Fitting a nanobody to a colicin E3-like ribonuclease domain

How does a binder grip a surface made mostly of loops, where acidic, basic and oily side chains lie close together? Polar groups that give up water need new partners, while hydrophobic ones need cover that fits. Here a nanobody, the binder, faces such a site on its target, a colicin E3-like ribonuclease domain-containing protein from Clostridia. Every structure and binding outcome described here is computed, not measured.

Target sequence: MRLKIRRNKHLIPYSPPSFLEDCFILSKRIEGKKTWKSRDGKRLYQWDSQHGDVEIYSAKNGVHLGSADKITGRTIKPAVKGRKLSDV

Starting nanobody: QVQLQESGGGLVEAGGSLRLSCLGSGLTVSNANMGWFRQAPGKEREFVASISRRDGSTNYADSVKGRFTISRDNAKNTVYLQMSSLKPEDTAVYYCAGSPIYRPEVWGQGTQVTVSS

Predicted structure:
Amino acid sequence: MRLKIRRNKHLIPYSPPSFLEDCFILSKRIEGKKTWKSRDGKRLYQWDSQHGDVEIYSAKNGVHLGSADKITGRTIKPAVKGRKLSDV
Amino acid sequence: QVQLQESGGGLVEAGGSLRLSCLGSGLTVSNANMGWFRQAPGKEREFVASISRRDGSTNYADSVKGRFTISRDNAKNTVYLQMSSLKPEDTAVYYCAGSPIYRPEVWGQGTQVTVSS
Repeated sequence: MRLKIRRNKHLIPYSPPSFLEDCFILSKRIEGKKTWKSRDGKRLYQWDSQHGDVEIYSAKNGVHLGSADKITGRTIKPAVKGRKLSDV
Repeated sequence: QVQLQESGGGLVEAGGSLRLSCLGSGLTVSNANMGWFRQAPGKEREFVASISRRDGSTNYADSVKGRFTISRDNAKNTVYLQMSSLKPEDTAVYYCAGSPIYRPEVWGQGTQVTVSS
């Protein structure tokens, strides 16, 4: 039997530096996660610990808009159809 | 304790001007991303303007661009919203918010702005 003791080393914790330092940090968690709001009020962000990037959502309706690079905030992945935050 | 206190709201005729103030206590406004938000009756709170802690750059909602100006006076630890060319649809409770680096936003209690036609 091969014993597999797995740590969360497949998960990438958020760490600065990041474009998120220029964002508001919401006082509430959305779907249990720390959430940032862009300084222009149009975007919400959440850390994606699986891929080490930042999920982008519309602040208006929570629709997924893609993923951003942690440092630059530039979109690096497209929107996933049907992915949406509730309670935005 | 950290507090933000808005002032300067009131009744004003359409086309008029008001200046809102947001005084920080226990929070240094130059070390926080600061913003103004508003909530009209029956509507969700919406973003109005922000000023960056990093470099003082500003952002505005499309509905207020060219009419509203956010600024700060670090010596007075105060953020301002200069509103001009006011419209009835600007009627709302205006809130100041600040997010120090790595800390959640803190909100003021709000100040009422009412724009009559």

Residues are numbered sequentially along each chain, not by an antibody scheme. Each step alters the parent, meaning the best design so far.

Problem: Binder glycine 35, in CDR1, only grazes target Phe24. What follows from changing glycine 35 to alanine?

Solution: The substitution is predicted to impair binding, and the parent stays. Alanine rests against Phe24, but binder Ser50 loses that ring and its hydrogen bond to the target Arg39 backbone, while binder Phe47 leaves target Gly41. The added methyl probably displaces its neighbours.

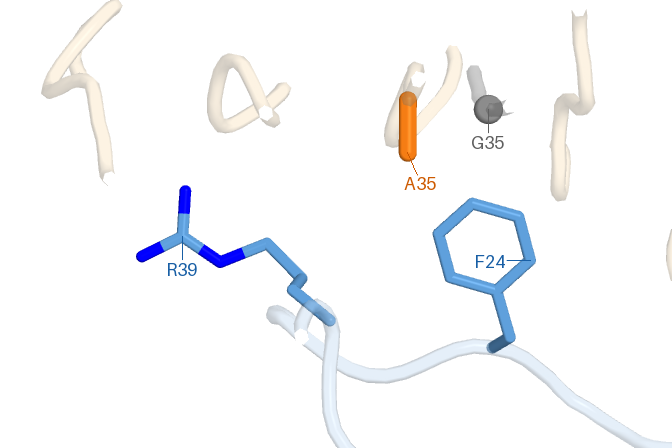
Glycine 35 to alanine near target Phe24 and Arg39, with the old residue gray, the new one orange and the target's residues blue. Throughout, dashed lines are the polar contacts of just the one model drawn; the text counts only contacts that most of the models share.

Problem: In CDR3, binder Tyr102 lies against target Pro16 and Glu21 and hydrogen-bonds to the latter. How does tyrosine 102 to phenylalanine fare?

Solution: The modelled interface deteriorates sharply, so tyrosine stays. No reliable binding arrangement emerges. Since only the hydroxyl is removed, its bond to Glu21 appears important.

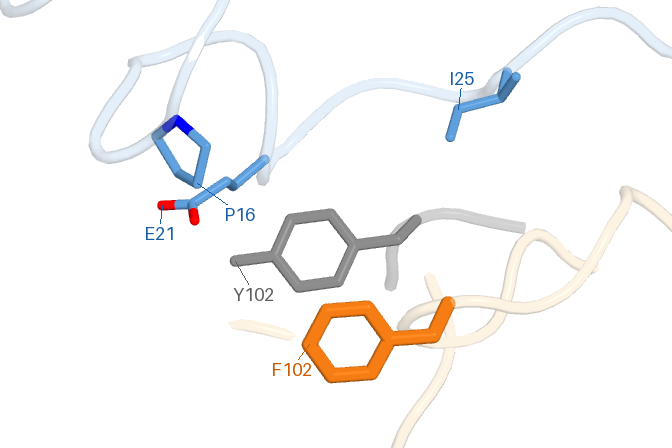
Tyrosine 102 to phenylalanine, overlaid on the parent's pose, with target Pro16, Glu21 and Ile25.

Problem: Binder Ser99, also in CDR3, touches target Phe24 and hydrogen-bonds to the backbone of target Ile25. What does serine 99 to glutamine do?

Solution: It is predicted to impair binding severely and is dropped. The nanobody cannot be placed with confidence. Glutamine is probably too long for a backbone partner that serine already reaches.

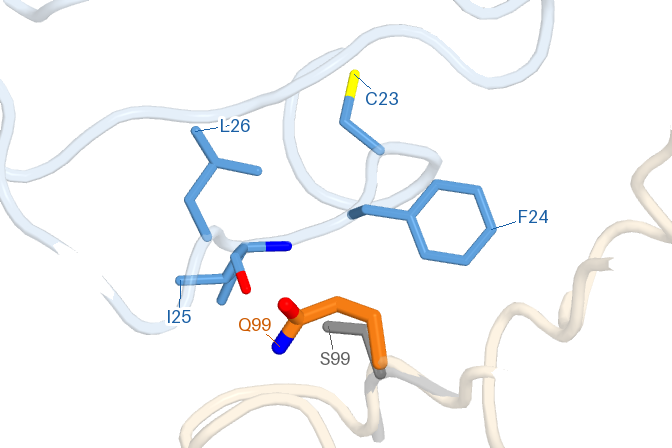
Serine 99 to glutamine, overlaid on the parent's pose, with target Cys23 through Leu26.

Problem: Binder Arg53, in CDR2, makes only glancing contact with target Glu21 and Asp22. What happens on changing arginine 53 to tryptophan?

Solution: The modelled interface improves, and this variant becomes the parent. Tryptophan lies against Glu21 and hydrogen-bonds to its backbone and to Asp22, while binder Asn33 gains contact with target Arg39. A rigid ring with a hydrogen-bond donor seems to offer more here than a poorly engaged positive charge.

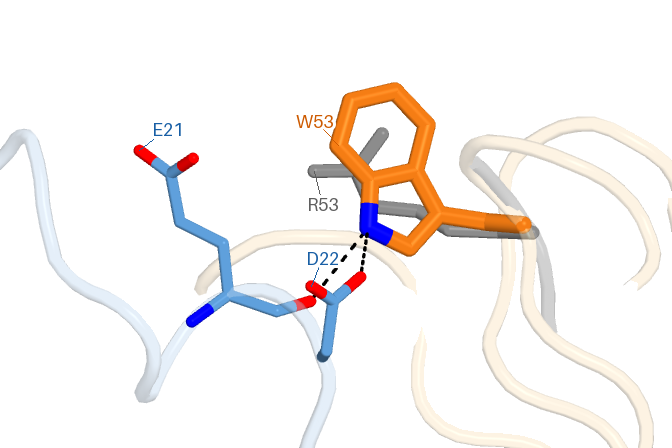
Arginine 53 to tryptophan beside target Glu21 and Asp22.

Problem: In CDR3, binder Ile101 has no consistent target partner, while Tyr102 meets target Pro16 and Glu21. What comes of isoleucine 101 to proline together with tyrosine 102 to asparagine?

Solution: The pair is predicted to improve binding, and both are carried forward. Proline touches Glu21. Asparagine keeps tyrosine's contacts, including the Glu21 hydrogen bond, and adds a bond to target Tyr14, although binder Pro104 eases off target Ile25. Proline may steady the loop while asparagine supplies the polar group that phenylalanine lacks, but their contributions cannot be separated.

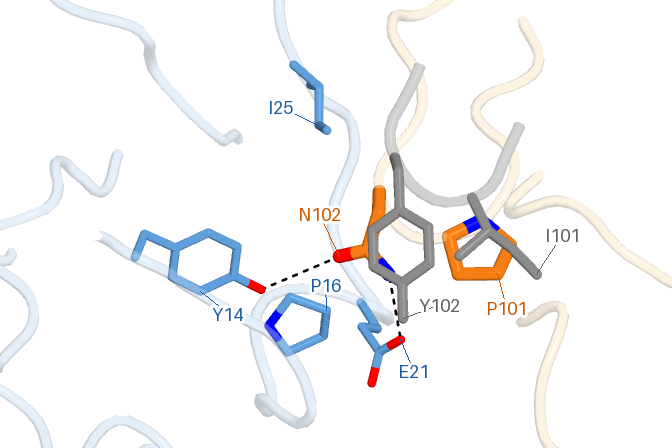
Isoleucine 101 to proline and tyrosine 102 to asparagine, with target Tyr14, Pro16, Glu21 and Ile25.

Problem: Binder Pro104, in CDR3, now only brushes target Ile25. What is the effect of proline 104 to alanine?

Solution: Predicted binding is essentially unchanged, and the parent is retained. Alanine brushes Ile25 just as lightly, suggesting that the proline ring contributes little.

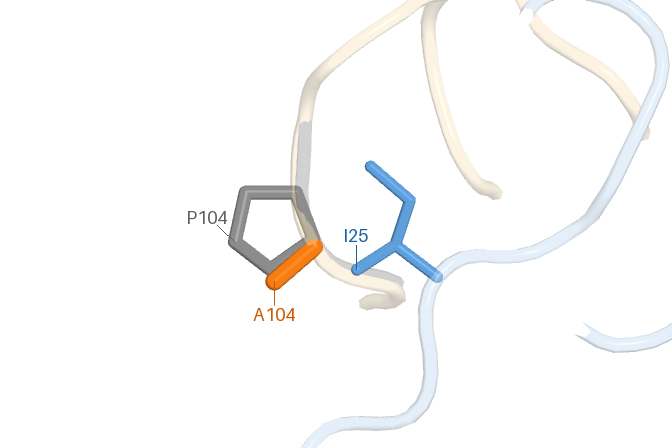
Proline 104 to alanine near target Ile25.

Problem: Binder Ser52, in CDR2, sits against target Arg39. How does the interface respond to serine 52 to valine?

Solution: In the model it deteriorates greatly, so valine is discarded. No dependable complex is found. A branched, nonpolar side chain may crowd the space beside Arg39.

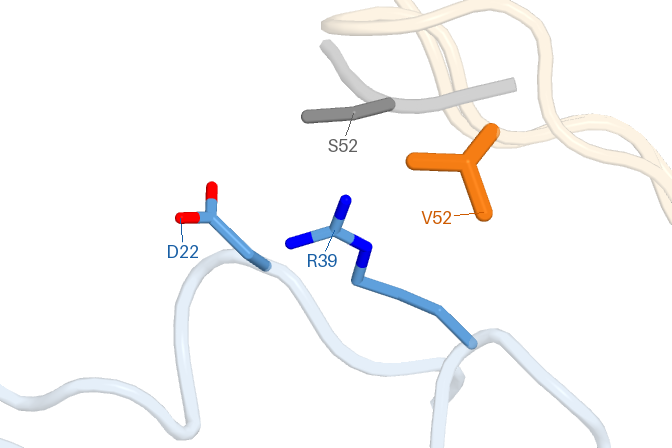
Serine 52 to valine with target Asp22 and Arg39.

Problem: Binder Asn33, in CDR1, hydrogen-bonds to the target backbone at Glu21 and Cys23 and touches Asp22, Phe24 and Arg39. Binder Asn59, in CDR2, bonds to Arg39 and touches both it and target Asp40. What results from asparagine 33 to glutamine plus asparagine 59 to glutamine?

Solution: Together they are predicted to impair binding heavily, and neither is kept. Gln33 bonds to the Asp22 backbone instead, and Gln59 merely touches Arg39. New contacts elsewhere, including one from binder Asn102 to target Lys34, come with the loss of binder Ser50's hold on Arg39. The longer amides probably shift a closely fitted network, though neither can be blamed alone.

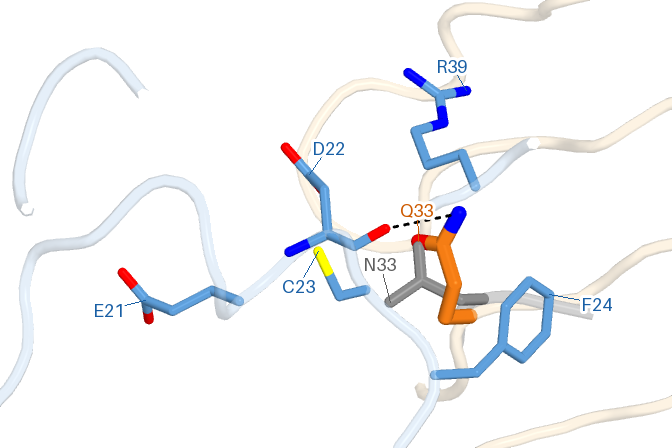
Asparagine 33 to glutamine with target Glu21 through Phe24 and Arg39.

Problem: Binder Ser52 still rests on target Arg39. What about serine 52 to glycine?

Solution: This substitution is predicted to improve binding and joins the parent. Glycine hardly meets Arg39, and binder Trp53 lies less snugly on target Glu21, so the contacts do not explain the gain. Taken with valine's result, it suggests that this spot favors extra room or backbone freedom.

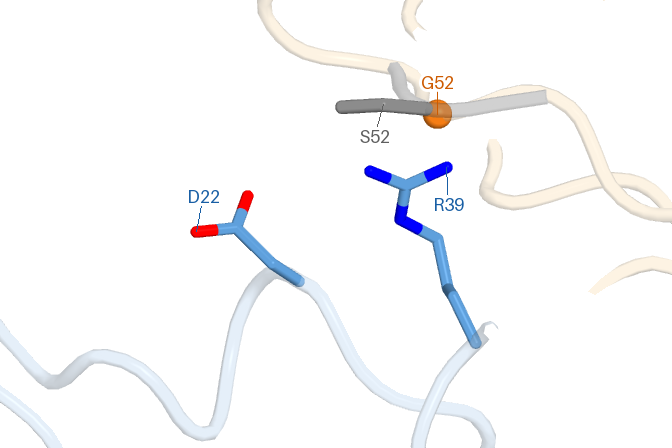
Serine 52 to glycine with target Asp22 and Arg39.

Problem: Binder Arg54, in CDR2, forms salt bridges with target Glu21 and Asp22. Where does arginine 54 to tyrosine lead?

Solution: The modelled interface deteriorates badly, and arginine remains. Tyrosine finds no lasting partner, and hydrogen bonds vanish from binder Trp53 to Asp22 and from binder Asn59 to target Arg39. The positive charge probably anchors the whole loop.

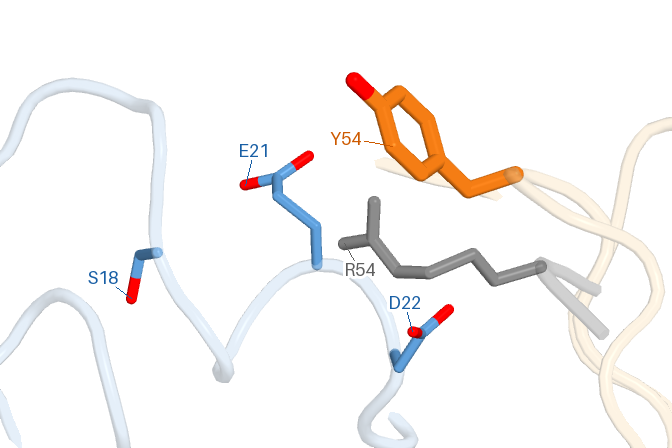
Arginine 54 to tyrosine near target Ser18, Glu21 and Asp22.

Problem: Binder Ser50, in CDR2, touches target Phe24 and Arg39 and hydrogen-bonds to the Arg39 backbone. What does serine 50 to aspartate bring?

Solution: A large deterioration of the modelled interface follows, leaving the parent in place. Aspartate forms a salt bridge with Arg39 but gives up the backbone bond and Phe24. Binder Trp53 regains contact with target Glu21, yet binder Asn33 and Phe47 lose Arg39, and binder Phe37 loses Phe24. Burying a charge beside that ring likely costs more than the bridge repays.

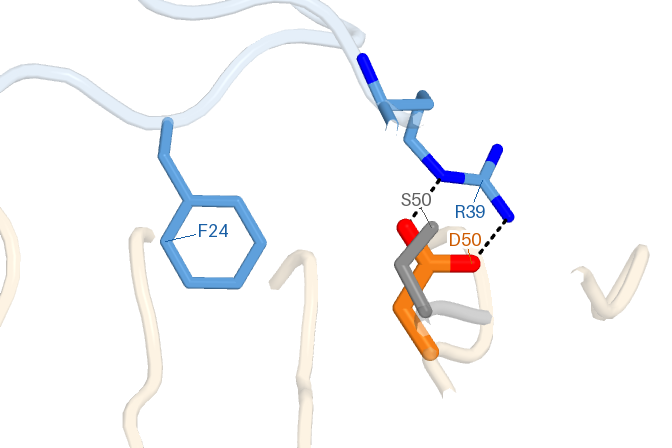
Serine 50 to aspartate with target Phe24 and Arg39.

Problem: Binder Gly35 skims target Phe24, and binder Ser57, in CDR2, hydrogen-bonds to target Arg39 through both backbone and side chain. How do glycine 35 to leucine and serine 57 to aspartate fare together?

Solution: They are predicted to impair binding greatly and are set aside. The complex has no trustworthy geometry. Crowding by leucine would fit the alanine result, but aspartate's share is unknown.

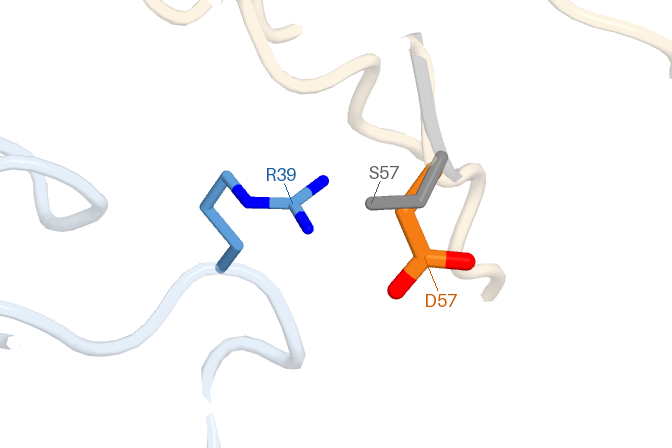
Serine 57 to aspartate, overlaid on the parent's pose, with target Arg39.

Problem: Binder Arg103, in CDR3, scarcely reaches target Ile25, much as Gly35 scarcely reaches target Phe24. What follows from glycine 35 to tryptophan with arginine 103 to tryptophan?

Solution: The modelled interface deteriorates steeply, and neither is adopted. The nanobody's placement becomes uncertain. Bulk at position 35 is again a plausible cause, though Trp103 may contribute.

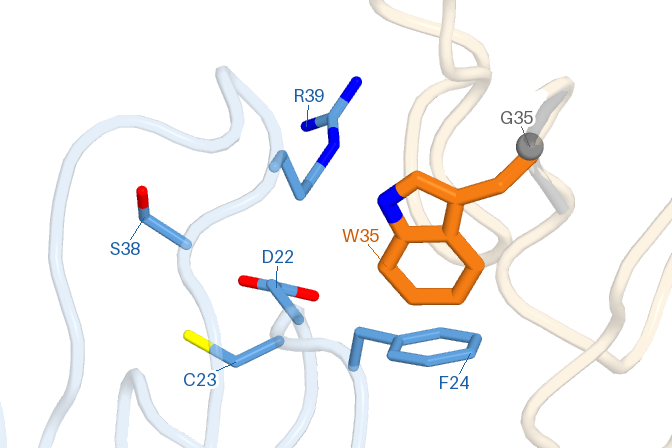
Glycine 35 to tryptophan with target Asp22, Cys23, Phe24, Ser38 and Arg39.

Problem: Binder Arg54 still pairs with target Glu21 and Asp22. What happens with arginine 54 to aspartate?

Solution: Reversing the charge is predicted to impair binding severely, so the parent stands. No convincing docked structure results. Aspartate, like tyrosine, cannot make the salt bridges, and it probably repels the acidic pair as well.

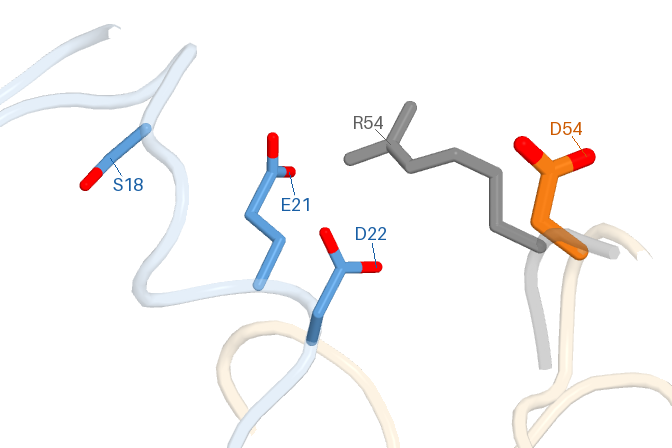
Arginine 54 to aspartate, overlaid on the parent's pose, with target Ser18, Glu21 and Asp22.

Problem: Binder Pro101 touches target Glu21, while binder Asn102 bonds to target Tyr14 and Glu21 and touches Pro16. What is the effect of proline 101 to glycine with asparagine 102 to tyrosine?

Solution: The modelled interface deteriorates by a wide margin, and both are dropped. Glycine makes no stable contact, and tyrosine keeps only Pro16. Binder Pro104 returns to target Ile25, but binder Trp53 and Asn59 lose their bonds to target Asp22 and Arg39, respectively. Tyrosine does bond to Glu21 when it follows isoleucine, so a loop loosened by glycine may be responsible, although this is not isolated.

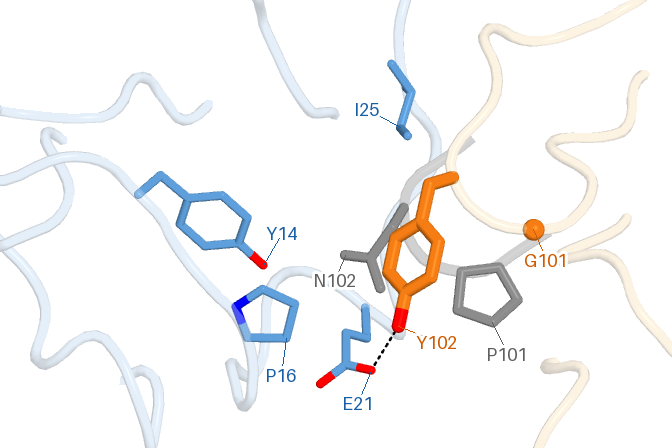
Proline 101 to glycine and asparagine 102 to tyrosine, with target Tyr14, Pro16, Glu21 and Ile25.

Problem: Binder Ile51, in CDR2, has only marginal contact with target Arg39, as does binder Arg103 with target Ile25. What comes of isoleucine 51 to aspartate plus arginine 103 to lysine?

Solution: The combination is predicted to impair binding and is not kept. Both contacts remain marginal and offer no explanation. Isoleucine at this position usually points into a nanobody's core, where a charge could unsettle the fold, but lysine may also play a part.

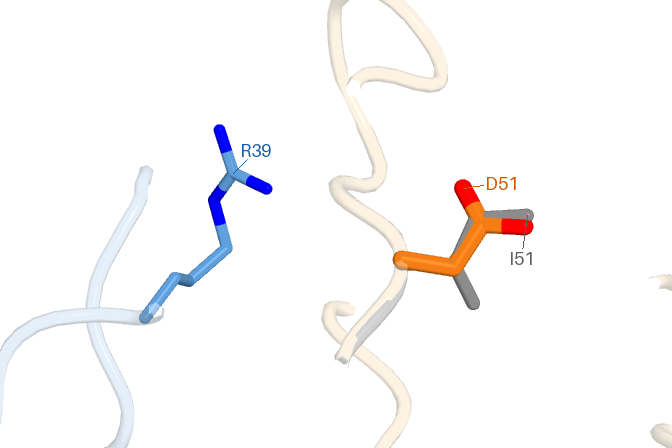
Isoleucine 51 to aspartate near target Arg39.

The best design overall carries serine 52 to glycine, arginine 53 to tryptophan, isoleucine 101 to proline and tyrosine 102 to asparagine. Together these are predicted to improve binding greatly over the start, with a confidently modelled interface.

Final nanobody: QVQLQESGGGLVEAGGSLRLSCLGSGLTVSNANMGWFRQAPGKEREFVASIGWRDGSTNYADSVKGRFTISRDNAKNTVYLQMSSLKPEDTAVYYCAGSPPNRPEVWGQGTQVTVSS

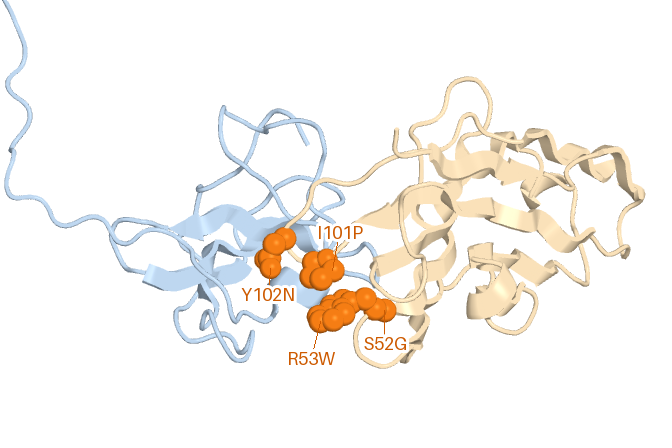
The whole final complex, with the target pale blue, the binder pale orange and side chains that differ from the start as orange spheres.

What, then, does this target want? At its acidic Glu21 and Asp22, the predictions favor a binder with positively charged Arg54, the hydrogen-bonding ring of Trp53, and a polar side chain at 102 that reaches Glu21, best seen as Asn102 beside Pro101. Along the target backbone from Glu21 to Ser27, they favor keeping the binder's short, polar Asn33 and Ser99, with Glu105 pairing backbone to backbone with target Ile25. Around target Phe24 and Arg39, the favored design offers aromatic cover from framework Phe37 and Phe47 and neutral hydrogen bonds from Ser50, Ser57 and Asn59.

The predictions also favor glycine at binder positions 35 and 52, and they tolerate alanine at 104. They disfavor added bulk at those glycines, longer versions of the short polar contacts, loss of the positive charge at 54, and an acid at 50, even though it pairs with target Arg39. In these models, a new contact tends to help only when the surrounding hydrogen bonds survive.